This site asks a binder to satisfy two kinds of chemistry at once. Backbone groups along a strand and near the end of a helix need hydrogen-bond partners, and the surface around them mixes hydrophobic side chains with arginines and an aspartate. The target is the bacterial UPF0102 protein H6739_17120, and the binder is a 115-residue nanobody. Every structure here is a model, and every gain, loss or lack of change is estimated by computation rather than measured.

Target sequence: MPSARRRAAYRAGLDAEERVAEHLEAAGWRIIARRWRGGRGELDLIARDGSRLRFVEVKLRQPGDPVGLECVSGHKLRRLRSAAEAFLMGYDGPLREACLMVALVEPGPDGVAIHLLDDPD

Starting nanobody: QVQLQESGGGLVQAGGSLRLSCAASGSSVSTSTITWYRQAPGKQREWVATMLTNGNTNYASSVEGRFTLSRDNAKNTVYLQMNSLKPEDTAVYYCNLIRRGDEYWGQGTQVTVSS

Modelled complex:
């Protein structure tokens, strides 16, 4: 049977995703999809600001975890890019910019801190 | 000019169903990304569901299994079928259309679910 720890970890992941969505919307982004599956992967959030898109991976950071984009393995990045390409096949319109983004969520005593890291390639 | 008109809102008892319509003019729904958002009084606008141009659909976890997107290209209309409605689904529902990077909104339609 599922443990209370497993259920708590699942809910923590959902909470982190919601906090990132709120953070992105406060910064002017609009969420247009969540937990989007396509290609060989899944994107936690897809956000739009005019002609720009961000394909967002939410990562709950633990003490001692690496910072920056190296926090996501090359294998994971390939899966995220595959999903982003699949999304773009159904997305109409000229884009000026589309890239992956990693949102690092750091829990703290006064809530969470969110750090947004673009992958320009 | 692209215009969107939502309809189909109203008052319904919990457990009931409504079908919202988003009729577009000036752009084809078949070549556009259609998104539904909702906003309850005093709350932030919430993403509900998205239909891509290839017909792929994606739903918020709070509505998955209860809400279904569809489109009728001949009527240039996207539908949101809402089943098993709950009081927490009460909100103004907005249709959003994205085409060629531009974004368009309807005026919204009120959905009220009574217990």
């Amino acid at each position: 049977m599922p443990s209370a720890r497993r259920r708590a970890a699942y809910r923590a992941g959902l909470d982190a995703e919601e906090r990132v969505a709120e953070h992105l919307e406060a910064a002017g982004w609009r969420i247009i999809a969540r937990r989007w599956r396509g290609g060989r992967g899944e994107l936690d959030l897809i956000a739009r600001d005019g002609s720009r898109l961000r394909f967002v991976e939410v990562k709950l950071r633990q003490p001692g975890d690496p910072v920056g984009l190296e926090c996501v393995s090359g294998h994971k990045l390939r899966r995220l890019r595959s999903a982003a390409e699949a999304f773009l096949m159904g997305y109409d319109g000229p884009l000026r910019e589309a890239c992956l983004m990693v949102a690092l969520v750091e829990p703290g005593p006064d809530g969470v801190a969110i750090h947004l890291l673009d992958d320009p390639d | 000019q692209v215009q969107l008109q939502e309809s189909g809102g109203g008052l319904v008892q919990a457990g009931g169903s409504l079908r919202l319509s988003c009729a577009a003019s000036g752009s084809s729904v078949s070549t556009s990304t259609i998104t539904w958002y909702r906003q309850a009084p005093g709350k932030q606008r919430e993403w509900v569901a998205t239909m891509l141009t290839n017909g792929n659909t994606n739903y918020a976890s709070s509505v998955e299994g209860r809400f279904t997107l569809s489109r009728d290209n001949a009527k240039n209309t996207v539908y949101l079928q809402m089943n098993s409605l709950k009081p927490e689904d009460t909100a103004v529902y907005y249709c959003n259309l994205i085409r060629r990077g531009d974004e368009y909104w309807g005026q919204g339609t009120q959905v009220t679910v009574s217990s």

Numbering runs sequentially along each chain, with no antibody scheme. At the start, the nanobody's framework lies against the target's R30 to R34, CDR2 meets the target's W36, F87 and G90, and CDR3 reaches its R30, R48, D92 and P94. Mutations are always in the nanobody, and each trial is compared with the current lead, the best design so far.

Trial 1, L52W, is predicted to weaken binding. The CDR2 leucine nestles against target W36, F87 and G90, whereas the tryptophan variant has no reliable placement. An indole may be too large for that space.

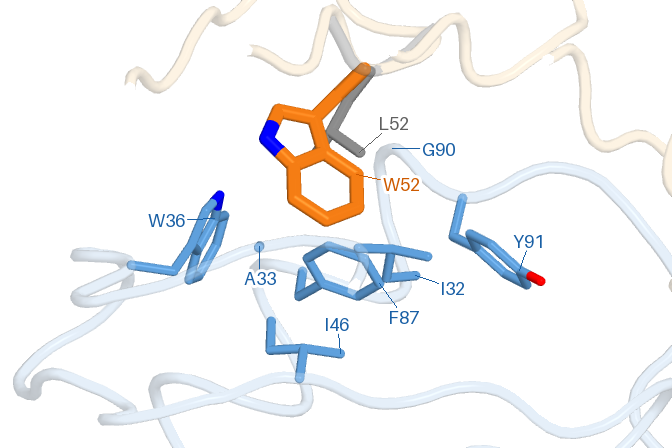
L52W overlaid on the earlier pose near target W36, F87 and G90, with the old side chain gray, the new one orange and target residues blue. The close-ups each come from a single predicted structure, whose polar contacts are dashed; a bond that most other predictions lack is treated as absent in the text.

In trial 2, R100F is predicted to be harmful. This CDR3 arginine rests on target P94 and forms a backbone hydrogen bond with target D92. Phenylalanine could in principle do both, yet the binding mode becomes uncertain, perhaps because this spot prefers a flexible, polar side chain.

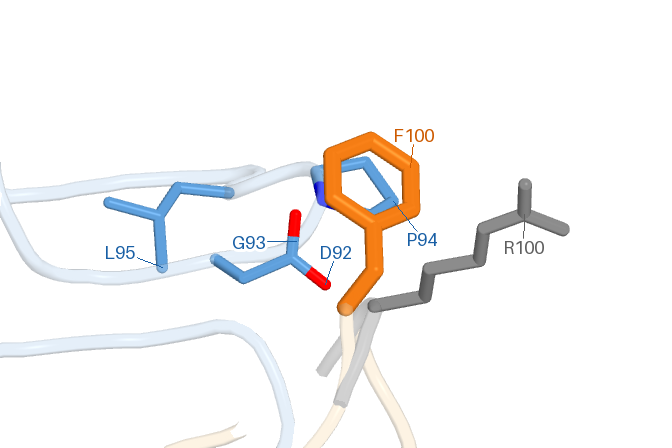
R100F overlaid on the earlier pose, beside target D92 and P94.

Trial 3 combines T31S+N54K, and predicted binding weakens. T31 in CDR1 only grazes target D92, while N54 in CDR2 lies against target G90. The variant cannot be placed with confidence, and either mutation could be responsible.

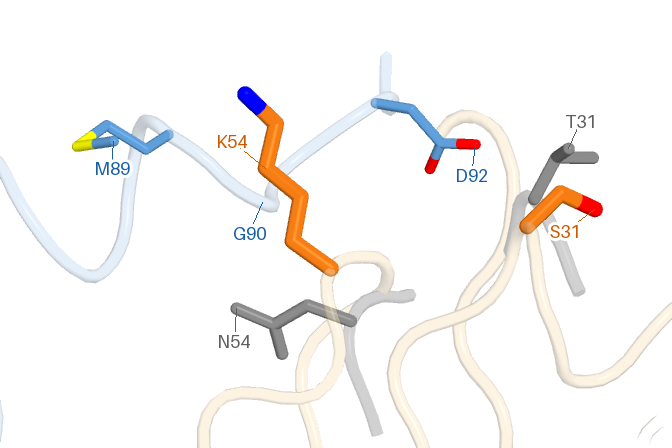
T31S+N54K near target M89, G90 and D92.

N54I+N56S, in trial 4, is predicted to be harmful. It replaces the asparagine on target G90 and another that brushes target W36, leaving no dependable model. Both unfavorable pairs change N54, which casts suspicion on that position without isolating it.

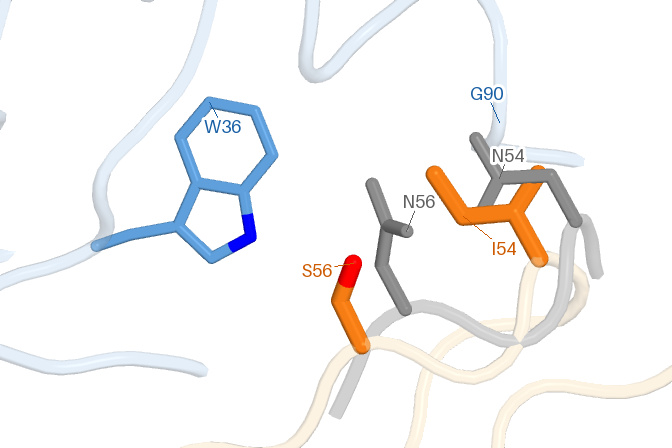
N54I+N56S with target W36 and G90.

Trial 5 tests R99Q, which is predicted to weaken binding. This CDR3 arginine forms a salt bridge with target D92 that neutral glutamine cannot make. The variant's pose is unresolved, however, so the bridge is only a possible explanation.

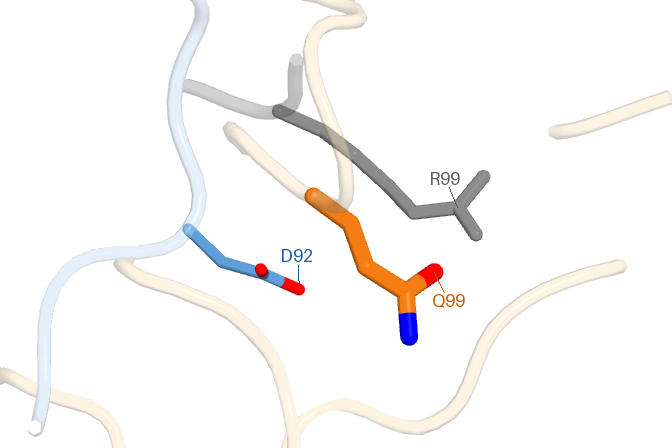
R99Q beside target D92.

In trial 6, S32A+G101S is predicted to strengthen binding greatly. Position 32 in CDR1 has no steady target contact before or after. In CDR3, G101's backbone hydrogen bond to target R48 gives way to a light touch of serine on target P94. T53 loses its packing on target D92, and R99 loses its salt bridge, so that bridge is dispensable here.

These contacts do not explain the gain. Serine allows fewer backbone conformations than glycine and might steady the loop, but neither mutation can take the credit alone. Both enter the current lead.

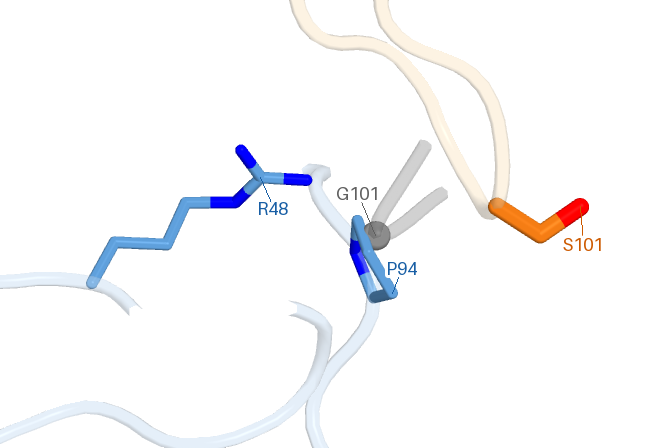
G101S with target R48 and P94.

Trial 7, I98M, is predicted to be helpful. The CDR3 isoleucine packs against target R48 and Y91, and methionine keeps both while reaching target P94. Its longer, unbranched chain probably follows this surface better. Elsewhere, T33 gains a hydrogen bond to the target's D92 backbone, W47 meets target I31, and T53 regains target D92. The mutation is carried forward.

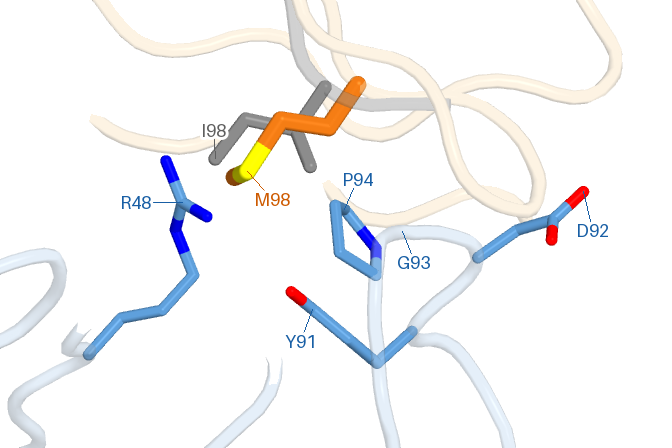
I98M among target R48, Y91 and P94.

Weaker binding is predicted for N58S in trial 8. Serine preserves this CDR2 residue's hydrogen bond to the target's R34 backbone but loses its packing on target W36, and T53 slips off target D92. The shorter side chain seems to supply the polar group while covering less surface.

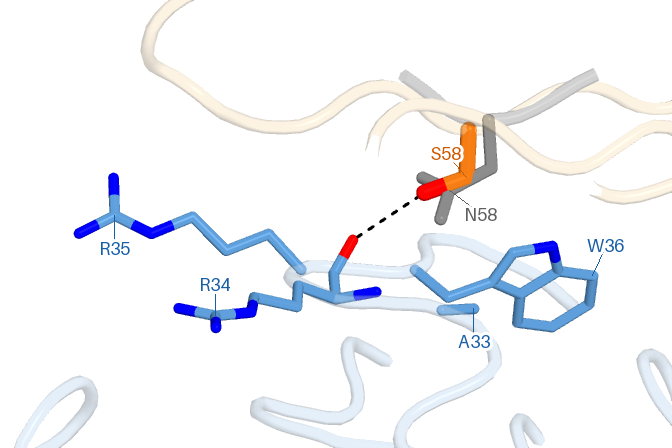
N58S near target R34 and W36.

In trial 9, E103Y is predicted to be very harmful. The CDR3 glutamate forms salt bridges with target R30 and R48, and with tyrosine no convincing pose emerges. A neutral ring is probably a poor substitute for a carboxylate between two positive charges.

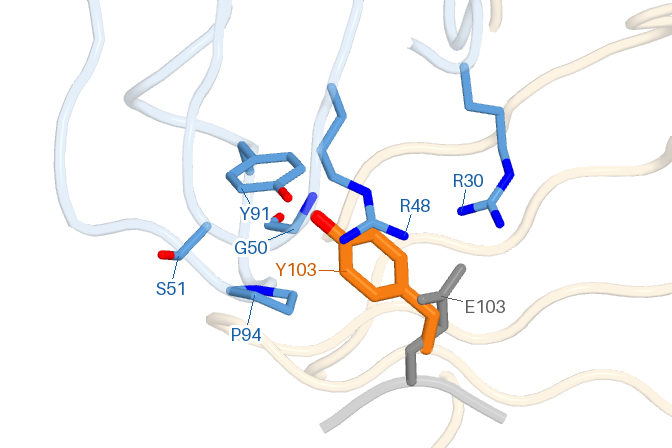
E103Y overlaid on the earlier pose, near target R30 and R48.

Trial 10, M98E+S101G, is predicted to weaken binding sharply. It puts a charge where methionine packs against target R48, Y91 and P94, and returns position 101, which skims target P94, to glycine. No trustworthy complex results. Lost hydrophobic packing and a looser loop are both plausible, and the trial cannot separate them.

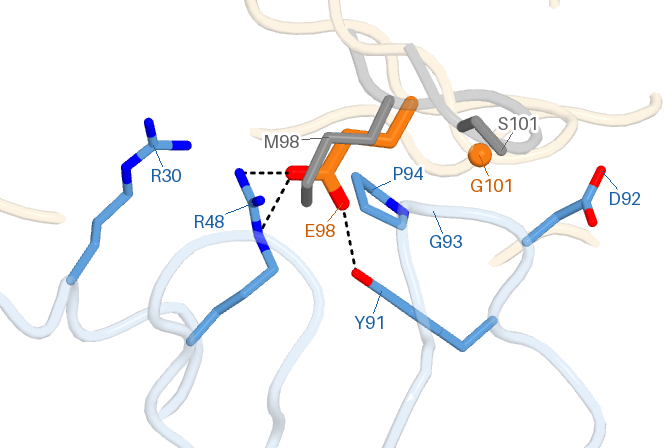
M98E+S101G with target R48, Y91 and P94.

For T53S in trial 11, the prediction is stronger binding. This CDR2 position keeps both its backbone and side-chain hydrogen bonds to the target's G90 backbone, while shedding its packing on target G90 and D92. N54 now rests on target G90, though M98 leaves target Y91 and R99 loses a backbone bond to target D92. Removing a methyl group may let the loop settle more comfortably. S53 joins the current lead.

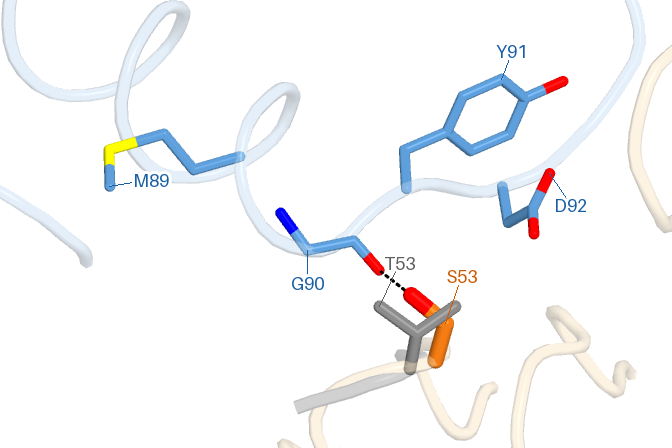
T53S beside target G90 and D92.

Trial 12, T35I, is predicted to be harmless but brings no gain. The CDR1 threonine has no steady partner, whereas isoleucine reaches target I32. Other contacts reshuffle: M98 regains target Y91 and T33 loses it, while S53 gains a hydrogen bond to target D92 and R100 loses one. These changes may cancel, and the current lead keeps T35.

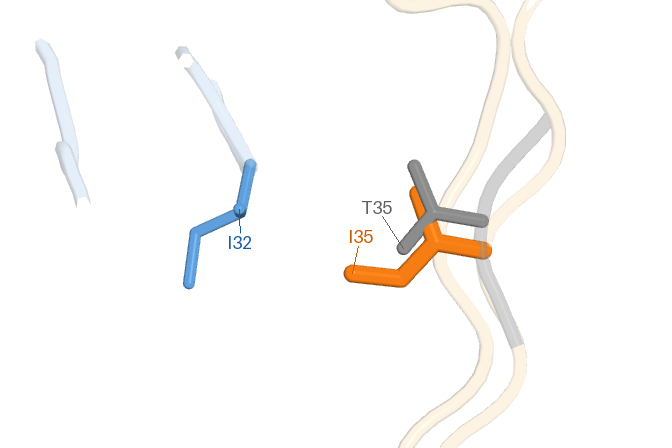
T35I next to target I32.

T33S, in trial 13, is predicted to weaken binding greatly. The CDR1 threonine packs on target Y91 and hydrogen-bonds to the target's D92 backbone. Serine retains a hydroxyl, yet the pose becomes doubtful. The methyl group may supply packing and orient the hydroxyl, so a swap that helps at position 53 need not transfer.

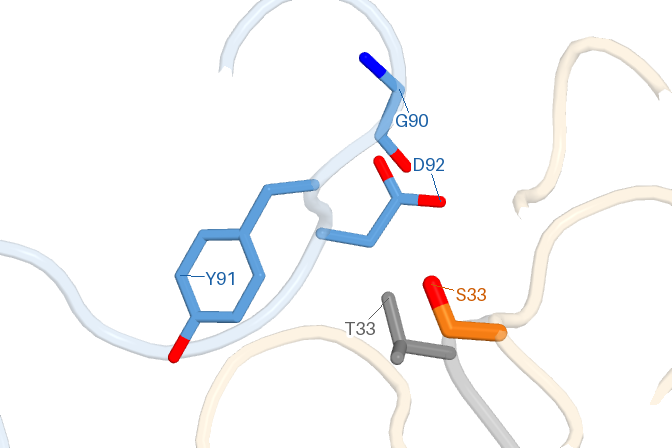
T33S with target Y91 and D92.

In trial 14, R100K leaves predicted binding about the same. Arginine's backbone hydrogen bond to target D92 is replaced by glancing contacts with target D92, G93 and P94. Lysine's tolerance, unlike phenylalanine's earlier result, fits a preference for a flexible, positive side chain. The current lead retains R100.

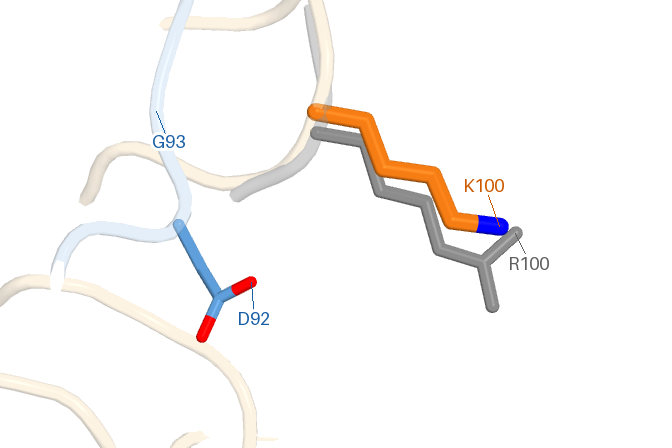
R100K near target D92 and G93.

Trial 15 makes T33F, which is predicted to be strongly harmful. Phenylalanine touches target I32 and F87 as well as Y91, but the hydrogen bond to target D92 disappears. N54 also leaves target G90, and M98 leaves target P94. Together with the serine result, this suggests that position 33 needs both threonine's shape and its hydroxyl.

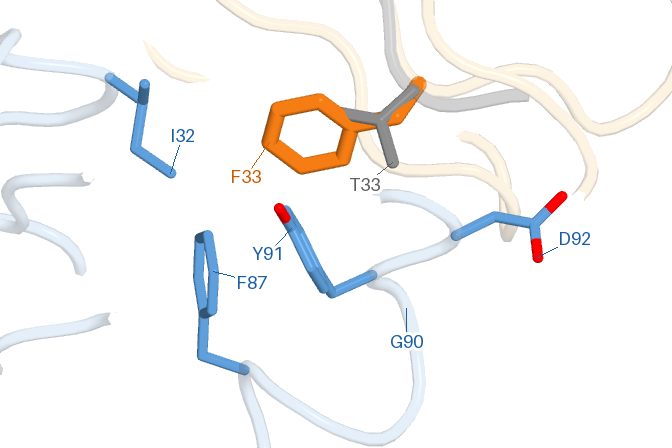
T33F among target I32, F87, Y91 and D92.

The pair N58S+R100K in trial 16 is predicted to weaken binding. S58 keeps the contacts with target R34 and W36 but loses target A33, and W47 loses target I31. K100 bonds backbone to backbone with target D92. Since R100K alone is neutral and N58S is harmful in an earlier lead, the serine is the likelier cause.

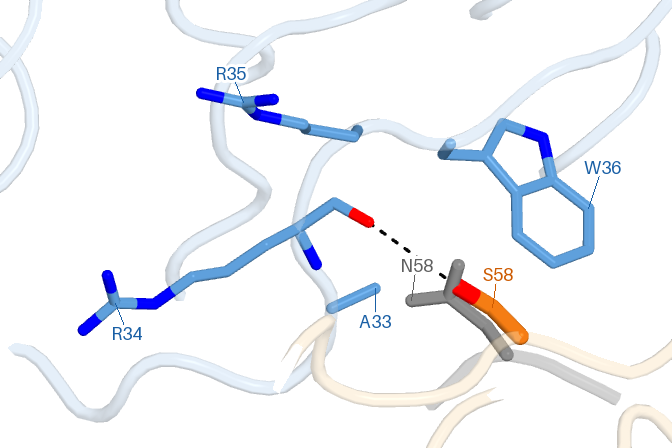
N58S with target A33, R34 and W36.

In trial 17, N58Y is predicted to weaken binding severely. Asparagine fits against target A33 and W36 while bonding to the target's R34 backbone, and the tyrosine variant finds no credible placement. With serine apparently too short and tyrosine probably too bulky, this site seems selective for size.

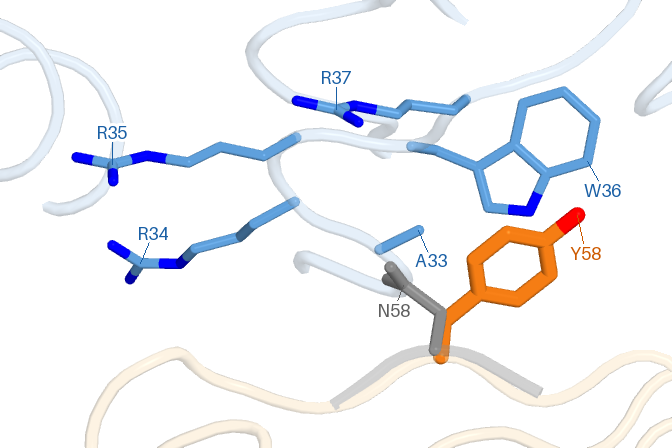
N58Y overlaid on the earlier pose, near target A33, R34 and W36.

E103D, in trial 18, is predicted to be harmless, with no clear benefit. Aspartate keeps both salt bridges to target R30 and R48 and also packs on the latter. Nearby, M98 trades target P94 for Y91, and hydrogen bonds around target D92 rearrange. Charge appears to matter more than exact length, and E103 stays in the current lead.

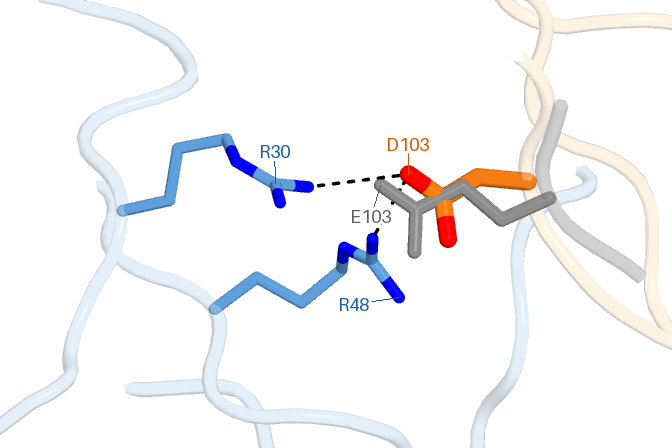
E103D with target R30 and R48.

Trial 19, E103G, is predicted to be very harmful. Glycine removes the side chain that bridges target R30 and R48, and the model no longer settles on a pose. Aspartate is tolerated while tyrosine and glycine are not, which points to the negative charge as the requirement.

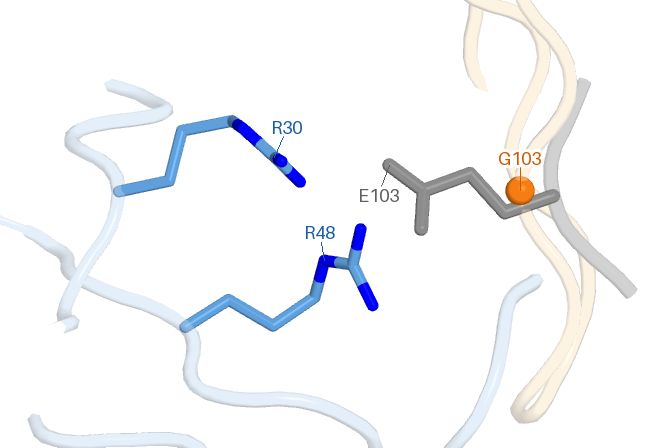
E103G overlaid on the earlier pose, beside target R30 and R48.

The best design overall comes from trial 11 and carries S32A+T53S+I98M+G101S. It is predicted to bind much more strongly than the starting nanobody, with a confidently modelled interface.

Final nanobody: QVQLQESGGGLVQAGGSLRLSCAASGSSVSTATITWYRQAPGKQREWVATMLSNGNTNYASSVEGRFTLSRDNAKNTVYLQMNSLKPEDTAVYYCNLMRRSDEYWGQGTQVTVSS

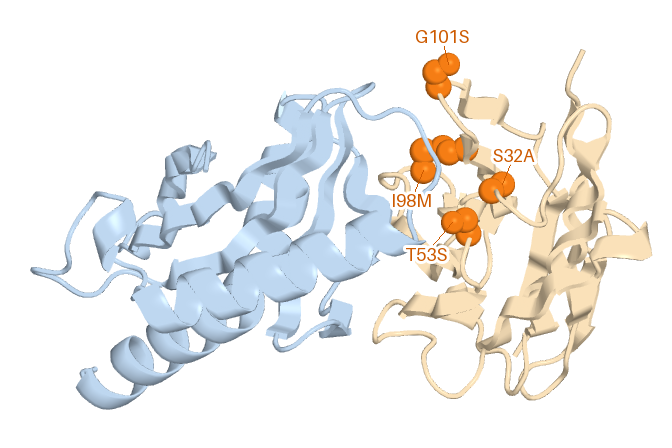
The final complex, with the target pale blue, the binder pale orange and the side chains that differ from the start as orange spheres.

For this target, the predictions favor an acidic residue at binder position 103, facing target R30 and R48, and a flexible hydrophobic methionine at 98, against target R48 and P94. They favor compact polar side chains that meet the target's backbone: T33 at target D92, S53 at target G90 and N58 at target R34. Leucine suits position 52 against target W36 and F87, arginine or lysine suits 100, and A32 and S101 are best kept together. The framework's Y37, W47 and W105, with T50 in CDR2, hold the target's R30 to R34 stretch in the final model, although none is tested by mutation.

The predictions argue against aromatic replacements at binder positions 33, 52, 58, 100 and 103, against trimming T33 or N58 to serine, and against losing the charge at 103. They also suggest caution in changing N54 or R99. Close fit and well-paired polar groups appear to count for more here than added hydrophobic bulk.